Substitutions in a minibinder against thymidylate kinase

The starting design is a 66-residue minibinder with three helices, modelled against thymidylate kinase from an Acidobacteriota bacterium.

Target sequence, possibly one domain of the protein: MSGAHAFFITIEGIEGAGKSTQAGLLARAMRRAGGSCLETREPGGGAGRVGPALRDLLRDPTVWRELGLAEIYLYAAARAHHVESVIRPALDRGCHVVCDRFLDSTRAYQGAGRGRDPGLIEALHRLPPLDLRPHRTILLDLDPRDGLARAAARPGRPRGYDEEDVAFFRRVREGFLRIAEREPSRVCVVDASPPAREVHEAVVGAVRDLFPGIAPLDRVE

Starting binder: MDSRRERRERRRRGLDKLIEYFERGTFDREQLRELRRQARFWFGDDDDEDSEAVDDLLREIEEALE

The two are predicted to dock like this:
């Protein structure tokens, strides 16, 4: 029954939503509240040489363009390894986990965005070790135009999107929001349009029922 | 477990592979959009020493889309 003392939290959202920043801030806030917390991310978060090798494979353009449906199996394999080698061992020892992207990213990007069969995604994730579910998922919700604009905010940075890109990211965002509608006790939608400090405060609020003593960090730098 | 140096080296090798793939290939518009999405997904959220190379790649893909 010690599993009730460790929580698995995931951060989800489109590019520009601030997932990496918010995952780090949340992990620090959880540590200050008196617990140990591991910060990790997907794809390729697993331990040893296997996680990094799977990440290298997934991002290699000569590979991912040839994968077809095999990409779903490869993402699932990387996730299974991450769960077995990092996430579950941390939870079993009472260490909380904050993970930047998990199953909901596959549902939203491969499923809603690219039109992969959601039945395949769900069937694979009913099998151990992929049947692990987060206790809470923070969805950092952001209008795709704002997310793409944030990515282009640096001077001279390309503005690299058009209406097809916006449409793709709208499908992804809608995919995330449908998950939140179906699982409202697990998924908390947080508006990611404000500055990082305000988003952090909302993220802390979204887990306070799990961590009654948690407080926002005094500084978000 | 990887060191910070090993992770940086892996990331740069991945970026170099993507740059080479784009430079050596011929792509239709949908393929170029997918390359841009992949570049952003894997490399676009970090603000590190490779950010200028990522920006250059994205600009070149955008020029090819025009």
């Amino acid at each position: 029954m010690s599993g009730a003392h460790a929580f698995f939290i995931t951060i989800e959202g489109i590019e520009g939503a601030g997932k990496s920043t918010q995952a780090g801030l949340l992990a620090r806030a959880m540590r200050r509240a008196g617990g140990s917390c591991l910060e990790t991310r997907e794809p390729g978060g697993g331990a040893g040489r296997v996680g990094p090798a799977l990440r290298d494979l997934l991002r290699d353009p000569t590979v991912w363009r040839e994968l077809g449906l095999a990409e779903i199996y490869l993402y699932a394999a990387a996730r299974a390894h991450h769960v077995e080698s990092v996430i579950r061992p941390a939870l079993d020892r009472g260490c909380h986990v904050v993970c930047d992207r998990f199953l909901d990213s596959t549902r939203a990007y491969q499923g809603a965005g690219r039109g992969r069969d959601p039945g395949l995604i769900e069937a694979l994730h009913r099998l151990p070790p992929l049947d692990l579910r987060p206790h809470r998922t923070i969805l950092l919700d952001l209008d795709p135009r704002d997310g793409l604009a944030r990515a282009a905010a640096r001077p001279g940075r390309p503005r690299g999107y058009d209406e097809e890109d916006v449409a793709f990211f709208r499908r992804v965002r809608e995919g995330f929001l449908r998950i939140a509608e179906r699982e409202p006790s697990r998924v908390c939608v947080v508006d990611a349009s404000p500055p990082a400090r305000e988003v952090h405060e909302a993220v802390v609020g979204a887990v306070r029922d799990l961590f009654p003593g948690i407080a926002p960090l005094d500084r978000v730098e | 477990m990887d060191s910070r140096r090993e992770r940086r080296e892996r990331r740069r090798r991945g970026l170099d592979k993507l740059i080479e793939y784009f430079e050596r290939g011929t792509f239709d518009r949908e393929q170029l959009r997918e390359l841009r999405r992949q570049a952003r997904f894997w490399f676009g959220d970090d603000d590190d020493e490779d950010s200028e190379a990522v920006d250059d790649l994205l600009r070149e893909i955008e020029e090819a889309l025009e």

The binder's first helix lies along target residues Pro52 to Arg65. Its second sets Phe41 and Trp42 against target Pro43 and pairs arginines with target Asp162 and Asp165, while its third meets the target loop from Arg157 to Gly160. Every structure and outcome here comes from computer prediction, with no experiment to confirm it. Each variant is built on the running best, initially this design.

1. Problem: Determine whether predicted binding rises after D45F and D55Q. Solution: No, it stays about flat. Binder Asp45 has no stable partner, whereas phenylalanine there rests against target Gly16 and Ala151. Binder Gln55 gives up the aspartate's salt bridge to target Arg157 and only grazes Ala152. Gain and loss may cancel, and neither substitution is kept.

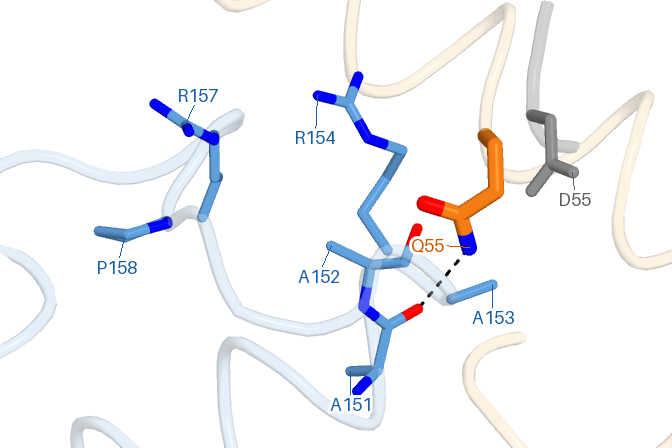
D55Q near target Ala152, Arg157 and Pro158, with the old side chain gray, the new one orange and target residues blue. Only one of the repeated predictions is pictured each time, with dashes for its possible hydrogen bonds; the description keeps to bonds found in a majority of the models.

2. Problem: Would you expect K17R and Y21F to loosen the binder's hold? Solution: No, the predicted hold is essentially unchanged. Binder Arg17 preserves the lysine's salt bridge to target Asp60. Binder Phe21 still lies against target Pro61 and Arg65 but, lacking a hydroxyl, loses the hydrogen bond to Arg65. Retaining the charge and the ring seems sufficient. The starting design stays.

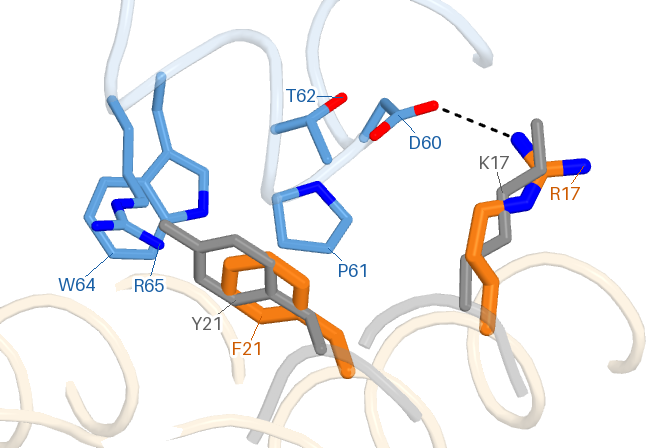
Y21F and K17R with target Asp60, Pro61, Thr62 and Arg65.

3. Problem: Following L35F and R40E, how does the binder compare with the running best? Solution: It is predicted to bind comparably. Binder Phe35 meets target Trp64, as the leucine does. Binder position 40 trades a hydrogen bond to the target's Gly160 backbone for one to Tyr161, which may explain why reversing its charge is tolerated. Neither is carried forward.

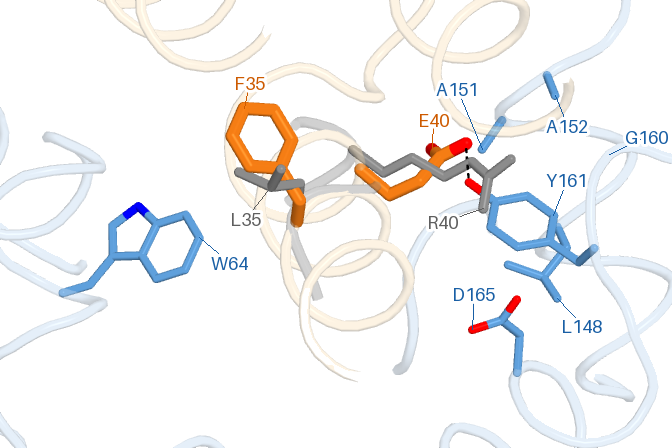
R40E and L35F with target Trp64, Gly160 and Tyr161.

4. Problem: How should the variant with R10Y and L18K be ranked against the running best? Solution: Far below it in predicted binding. The model cannot place it reliably, so only the old contacts can guide us. Binder Arg10 forms a salt bridge with target Asp56, which tyrosine cannot do, and binder Leu18 covers target Pro61, a nonpolar surface poorly suited to a charge. Either change could be responsible, and both are dropped.

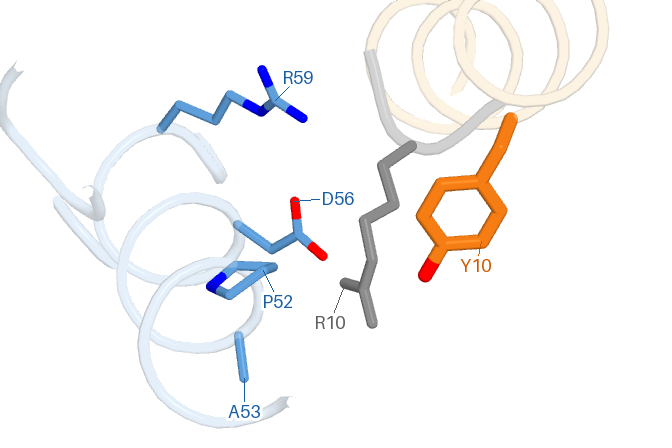
R10Y laid onto the earlier design's pose, near target Pro52, Asp56 and Arg59.

5. Problem: In deciding what to keep, should we expect the variant with R7Y and L35M to bind worse? Solution: No, it is predicted to bind better. Binder Arg7 has no lasting contact, but tyrosine lies against target Arg41 and Arg55, where a neutral ring plausibly fits more easily than another positive charge. The binder's N-terminus also settles, with Met1 on target Thr40 and Gly46, and Asp2 paired with target Arg55. Binder Met35 merely brushes target Trp64. The new contacts cluster near Tyr7, though the two effects are not separated. This becomes the running best.

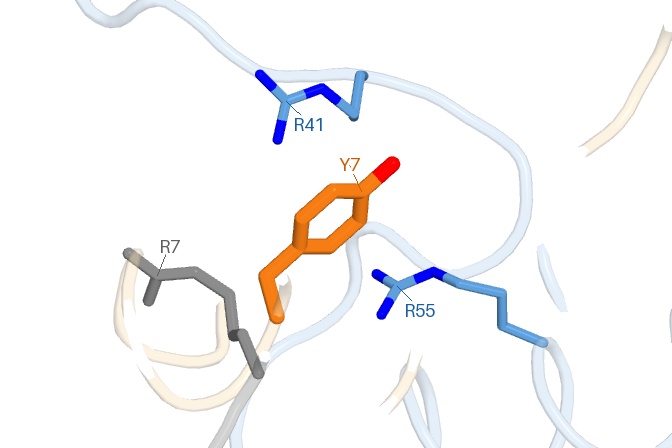
R7Y beside target Arg41 and Arg55.

6. Problem: Is the variant with M1K and R10Q going to bind worse? Solution: Yes, the prediction is worse. Binder Lys1 loses the methionine's contacts with target Thr40 and Gly46, and binder Asp2 lets go of target Arg55. Binder Gln10 hydrogen-bonds to target Pro52, Arg55 and Asp56 but forfeits the Asp56 salt bridge. The new hydrogen bonds apparently do not repay these losses, and the variant is set aside.

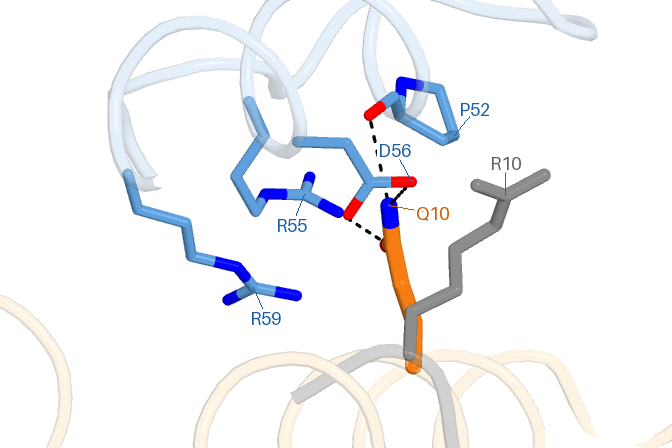
R10Q among target Pro52, Arg55, Asp56 and Arg59.

7. Problem: Determine whether predicted binding rises after Q38L and L58Y. Solution: No, it falls steeply. No trustworthy placement emerges. In the running best, binder Gln38 lies on target Trp64, while binder Leu58 has no steady target partner. A bulky tyrosine might disturb the binder's own helix packing, but the contacts do not settle the cause. Neither is kept.

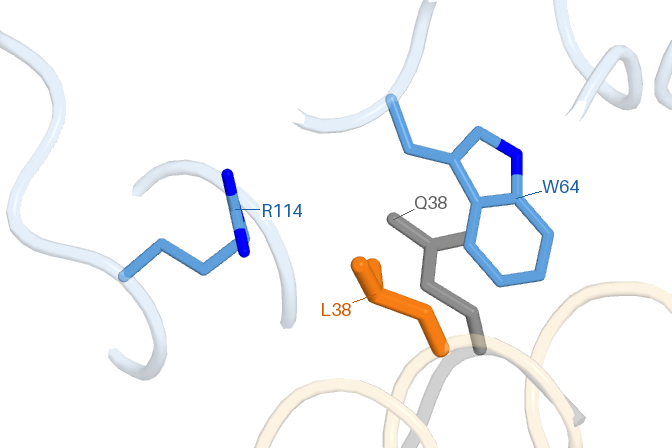
Q38L near target Trp64 and Arg114.

8. Problem: Would you expect R13A and Y21F to loosen the hold? Solution: No, the modelled hold is about the same. Binder position 13 makes no consistent contact as arginine or alanine. Binder Phe21 retains target Pro61 and Thr62 without the hydrogen bond to Arg65, again suggesting that the hydroxyl is dispensable. The running best stands.

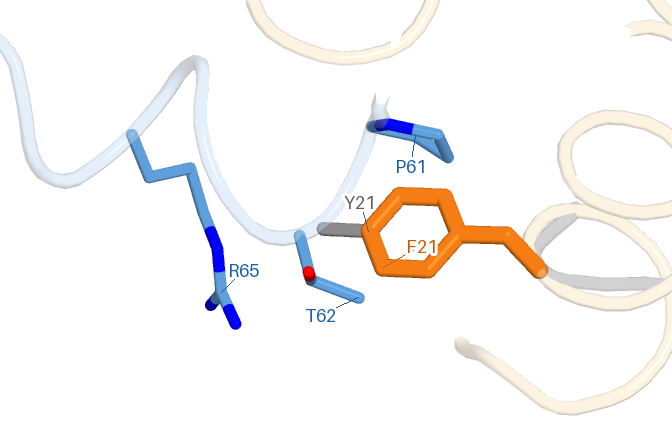
Y21F with target Pro61, Thr62 and Arg65.

9. Problem: Following Q38L and E62K, how does the binder compare with the running best? Solution: It is predicted to bind worse. Binder Leu38 still lies on target Trp64, and binder Lys62 reaches target Gly160 and Tyr161, where the glutamate only skims the loop. Binder Arg37, however, comes close to target Arg171, a possible repulsion. Both variants containing Q38L fare poorly, so position 38 may prefer a polar side chain, although leucine is never tested alone. Both substitutions are discarded.

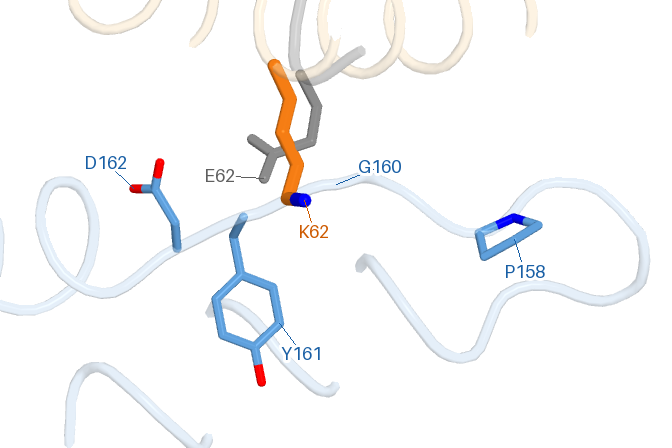
E62K beside target Pro158, Gly160, Tyr161 and Asp162.

10. Problem: Where should the variant with Y21K and F43Y rank? Solution: Far below the running best in predicted binding. Its position on the target is uncertain. Lysine removes the binder ring that covers target Pro61 and Thr62 and puts a positive charge near target Arg65. Since phenylalanine is tolerated there, the ring may be what matters. Yet F43Y adds a hydroxyl where the binder meets target Arg59 and could also be the cause. Neither is retained.

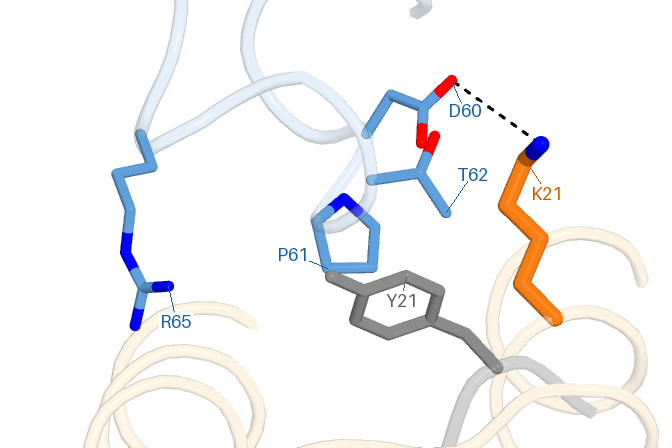
Y21K near target Asp60, Pro61, Thr62 and Arg65.

11. Problem: Should we expect the variant with K17Y and R37I to bind worse than the running best? Solution: Yes, it is computed to bind worse. Binder Tyr17 keeps contact with target Pro61 but cannot replace the lysine's salt bridge to Asp60. Binder Ile37 touches target Phe169 as well as the arginine's partner, Phe168. The lost charge pair is a plausible cause, consistent with arginine being tolerated at 17, but R37I is not cleared. We keep neither.

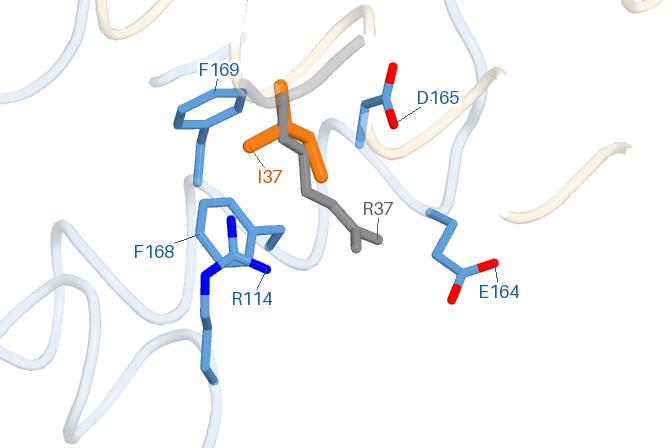
R37I near target Asp165, Phe168 and Phe169.

12. Problem: Is the variant with R11S and E30D going to bind worse? Solution: Yes, according to the prediction. Binder position 11 hardly reaches target Arg59 before or after, and position 30 has no steady partner, so local contacts explain little. Binder Met1 and Asp2 do lose contacts, perhaps indirectly, since serine and aspartate support helices less well than the residues they replace. The running best is unchanged.

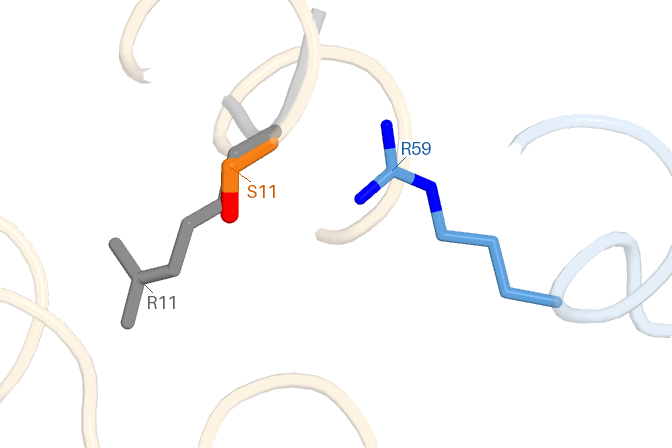
R11S near target Arg59.

13. Problem: Determine whether predicted binding rises after F27V and L58V. Solution: No, it drops sharply. Neither binder position holds the target consistently, before or after, yet binder Met1 and Asp2 again lose contacts. Smaller side chains may leave gaps within the binder itself. Both replacements of Leu58 accompany large losses, although each comes with another substitution. These two are dropped.

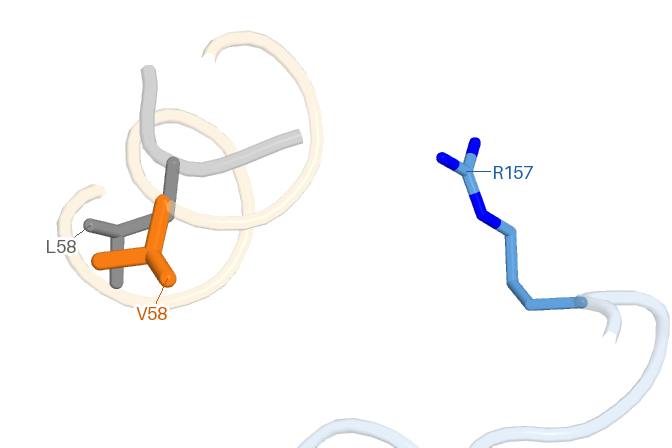
L58V with target Arg157.

14. Problem: Would you expect Q38R and R40M to loosen the hold? Solution: No, they are predicted to tighten it. Binder Arg38 keeps the glutamine's contact with target Trp64 and adds a salt bridge to Glu71, despite the nearby positive charge of target Arg114. Binder Arg40, which by now lies on target Leu148 and Phe169 and pairs with Asp165, becomes a methionine that keeps only the nonpolar contacts. Binder Gly44 also gains a backbone hydrogen bond to target Ala152. Both side chains seem suited to their surroundings, and they enter the running best together.

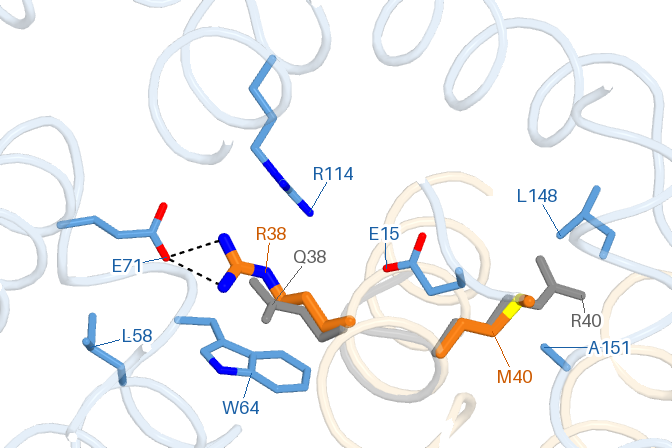
R40M and Q38R with target Trp64, Glu71, Arg114 and Leu148.

15. Problem: Following D2E and Y7R, how does the binder compare with the running best? Solution: Its predicted binding is comparable. Binder Glu2 preserves the contact with target Pro52 and the salt bridge to Arg55. The restored binder Arg7 lies against target Arg41, close to its like charge and that of Arg55, with no clear net penalty. Tyr7 therefore looks dispensable here, which cautions against crediting it alone for the earlier gain. Asp2 and Tyr7 stay.

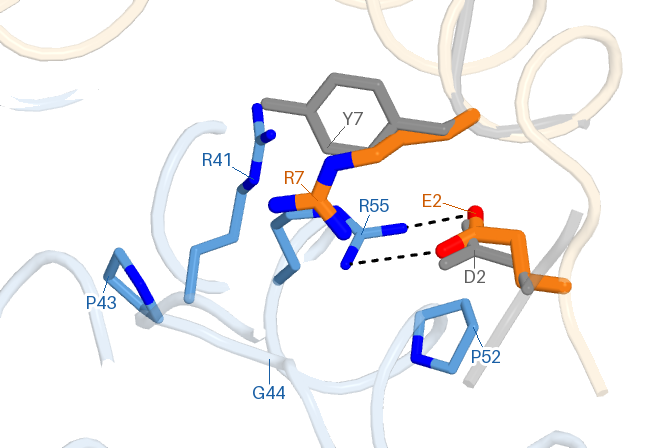
Y7R and D2E with target Arg41, Pro52 and Arg55.

16. Problem: How should the variant with G14W and R36N be ranked? Solution: Roughly level with the running best in predicted binding. Binder Gly14 scarcely meets target Arg59, whereas tryptophan spreads over Asp56, Arg59, Asp60 and Pro61. Meanwhile binder Lys17 loses its salt bridge to target Asp60. Binder Asn36 exchanges salt bridges with target Asp162 and Asp165 for a hydrogen bond to Asp165, and binder Arg29 takes up Asp162. The trades appear to balance, and neither substitution is adopted here.

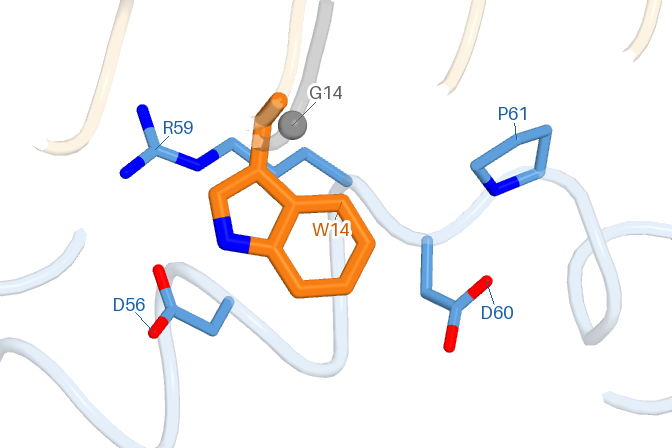
G14W among target Asp56, Arg59, Asp60 and Pro61.

17. Problem: Should the variant with G44P and D55F be expected to bind worse? Solution: Yes, far worse in the prediction. The model finds no dependable arrangement. Binder Gly44 shares a backbone hydrogen bond with target Ala152, and proline, rigid and lacking an amide hydrogen, could distort that loop. Phenylalanine removes binder Asp55's salt bridges to target Arg154 and Arg159 and adds considerable bulk. The causes cannot be separated, and both are rejected.

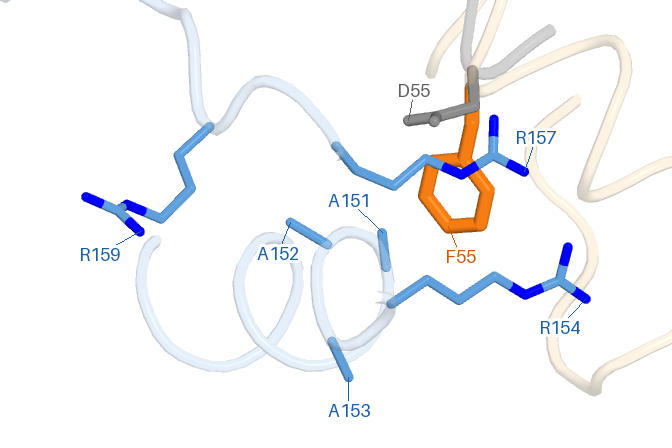
D55F near target Ala152, Ala153, Arg154 and Arg159.

18. Problem: Is the variant with R36N and D55I going to bind worse? Solution: No, it is predicted to bind better. Binder Ile55 abandons the salt bridges to target Arg154 and Arg159 and nestles against Ala152 and Ala153, a natural match for a compact nonpolar group. Binder Asn36 makes only glancing contacts, while binder Arg29 takes over target Asp162 and Asp165. Since R36N brings no net gain alongside G14W, isoleucine is the likelier contributor, though it is not isolated. Both are kept.

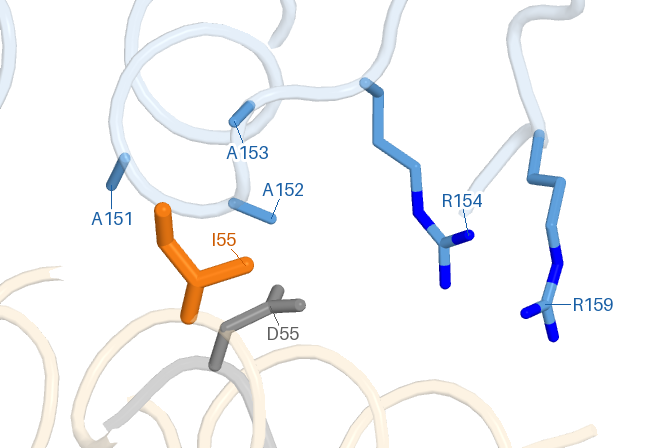
D55I with target Ala152, Ala153, Arg154 and Arg159.

The best design overall carries R7Y, L35M, R36N, Q38R, R40M and D55I. It is predicted to bind far better than the starting design, and its interface is modelled with confidence.

Final binder: MDSRREYRERRRRGLDKLIEYFERGTFDREQLREMNRRAMFWFGDDDDEDSEAVIDLLREIEEALE

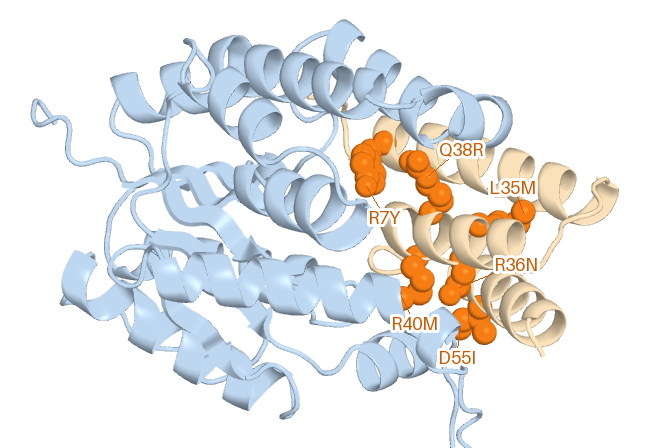
The whole final complex, with the target pale blue, the binder pale orange and side chains that differ from the start as orange spheres.

What does this target want? Along the binder's first helix, the predictions favor arginine at 10 for target Asp56, a positive charge at 17 for target Asp60, and leucine at 18 with an aromatic ring at 21 over target Pro61. They also favor an engaged N-terminus, with methionine at 1 and an acid at 2, while position 7 accepts tyrosine or arginine.

In the second helix, binder Phe41 and Trp42 sit on target Pro43 in both the starting and final models, although neither is varied. The predictions favor arginine at binder position 38, reaching past target Trp64 to Glu71, together with methionine at 40 against target Leu148 and Phe169. Target Asp162 and Asp165 attract binder arginines, which positions 29 and 33 can supply. In the third helix, the favored design puts isoleucine at 55 against target Ala152 and Ala153.

The predictions argue against removing the binder's charge at 10 or 17, placing lysine at 18 or 21, using leucine at 38, putting proline at 44 together with phenylalanine at 55, or disturbing Phe27 and Leu58, which may support the fold. Because every variant pairs two substitutions, these preferences remain inferences about individual positions.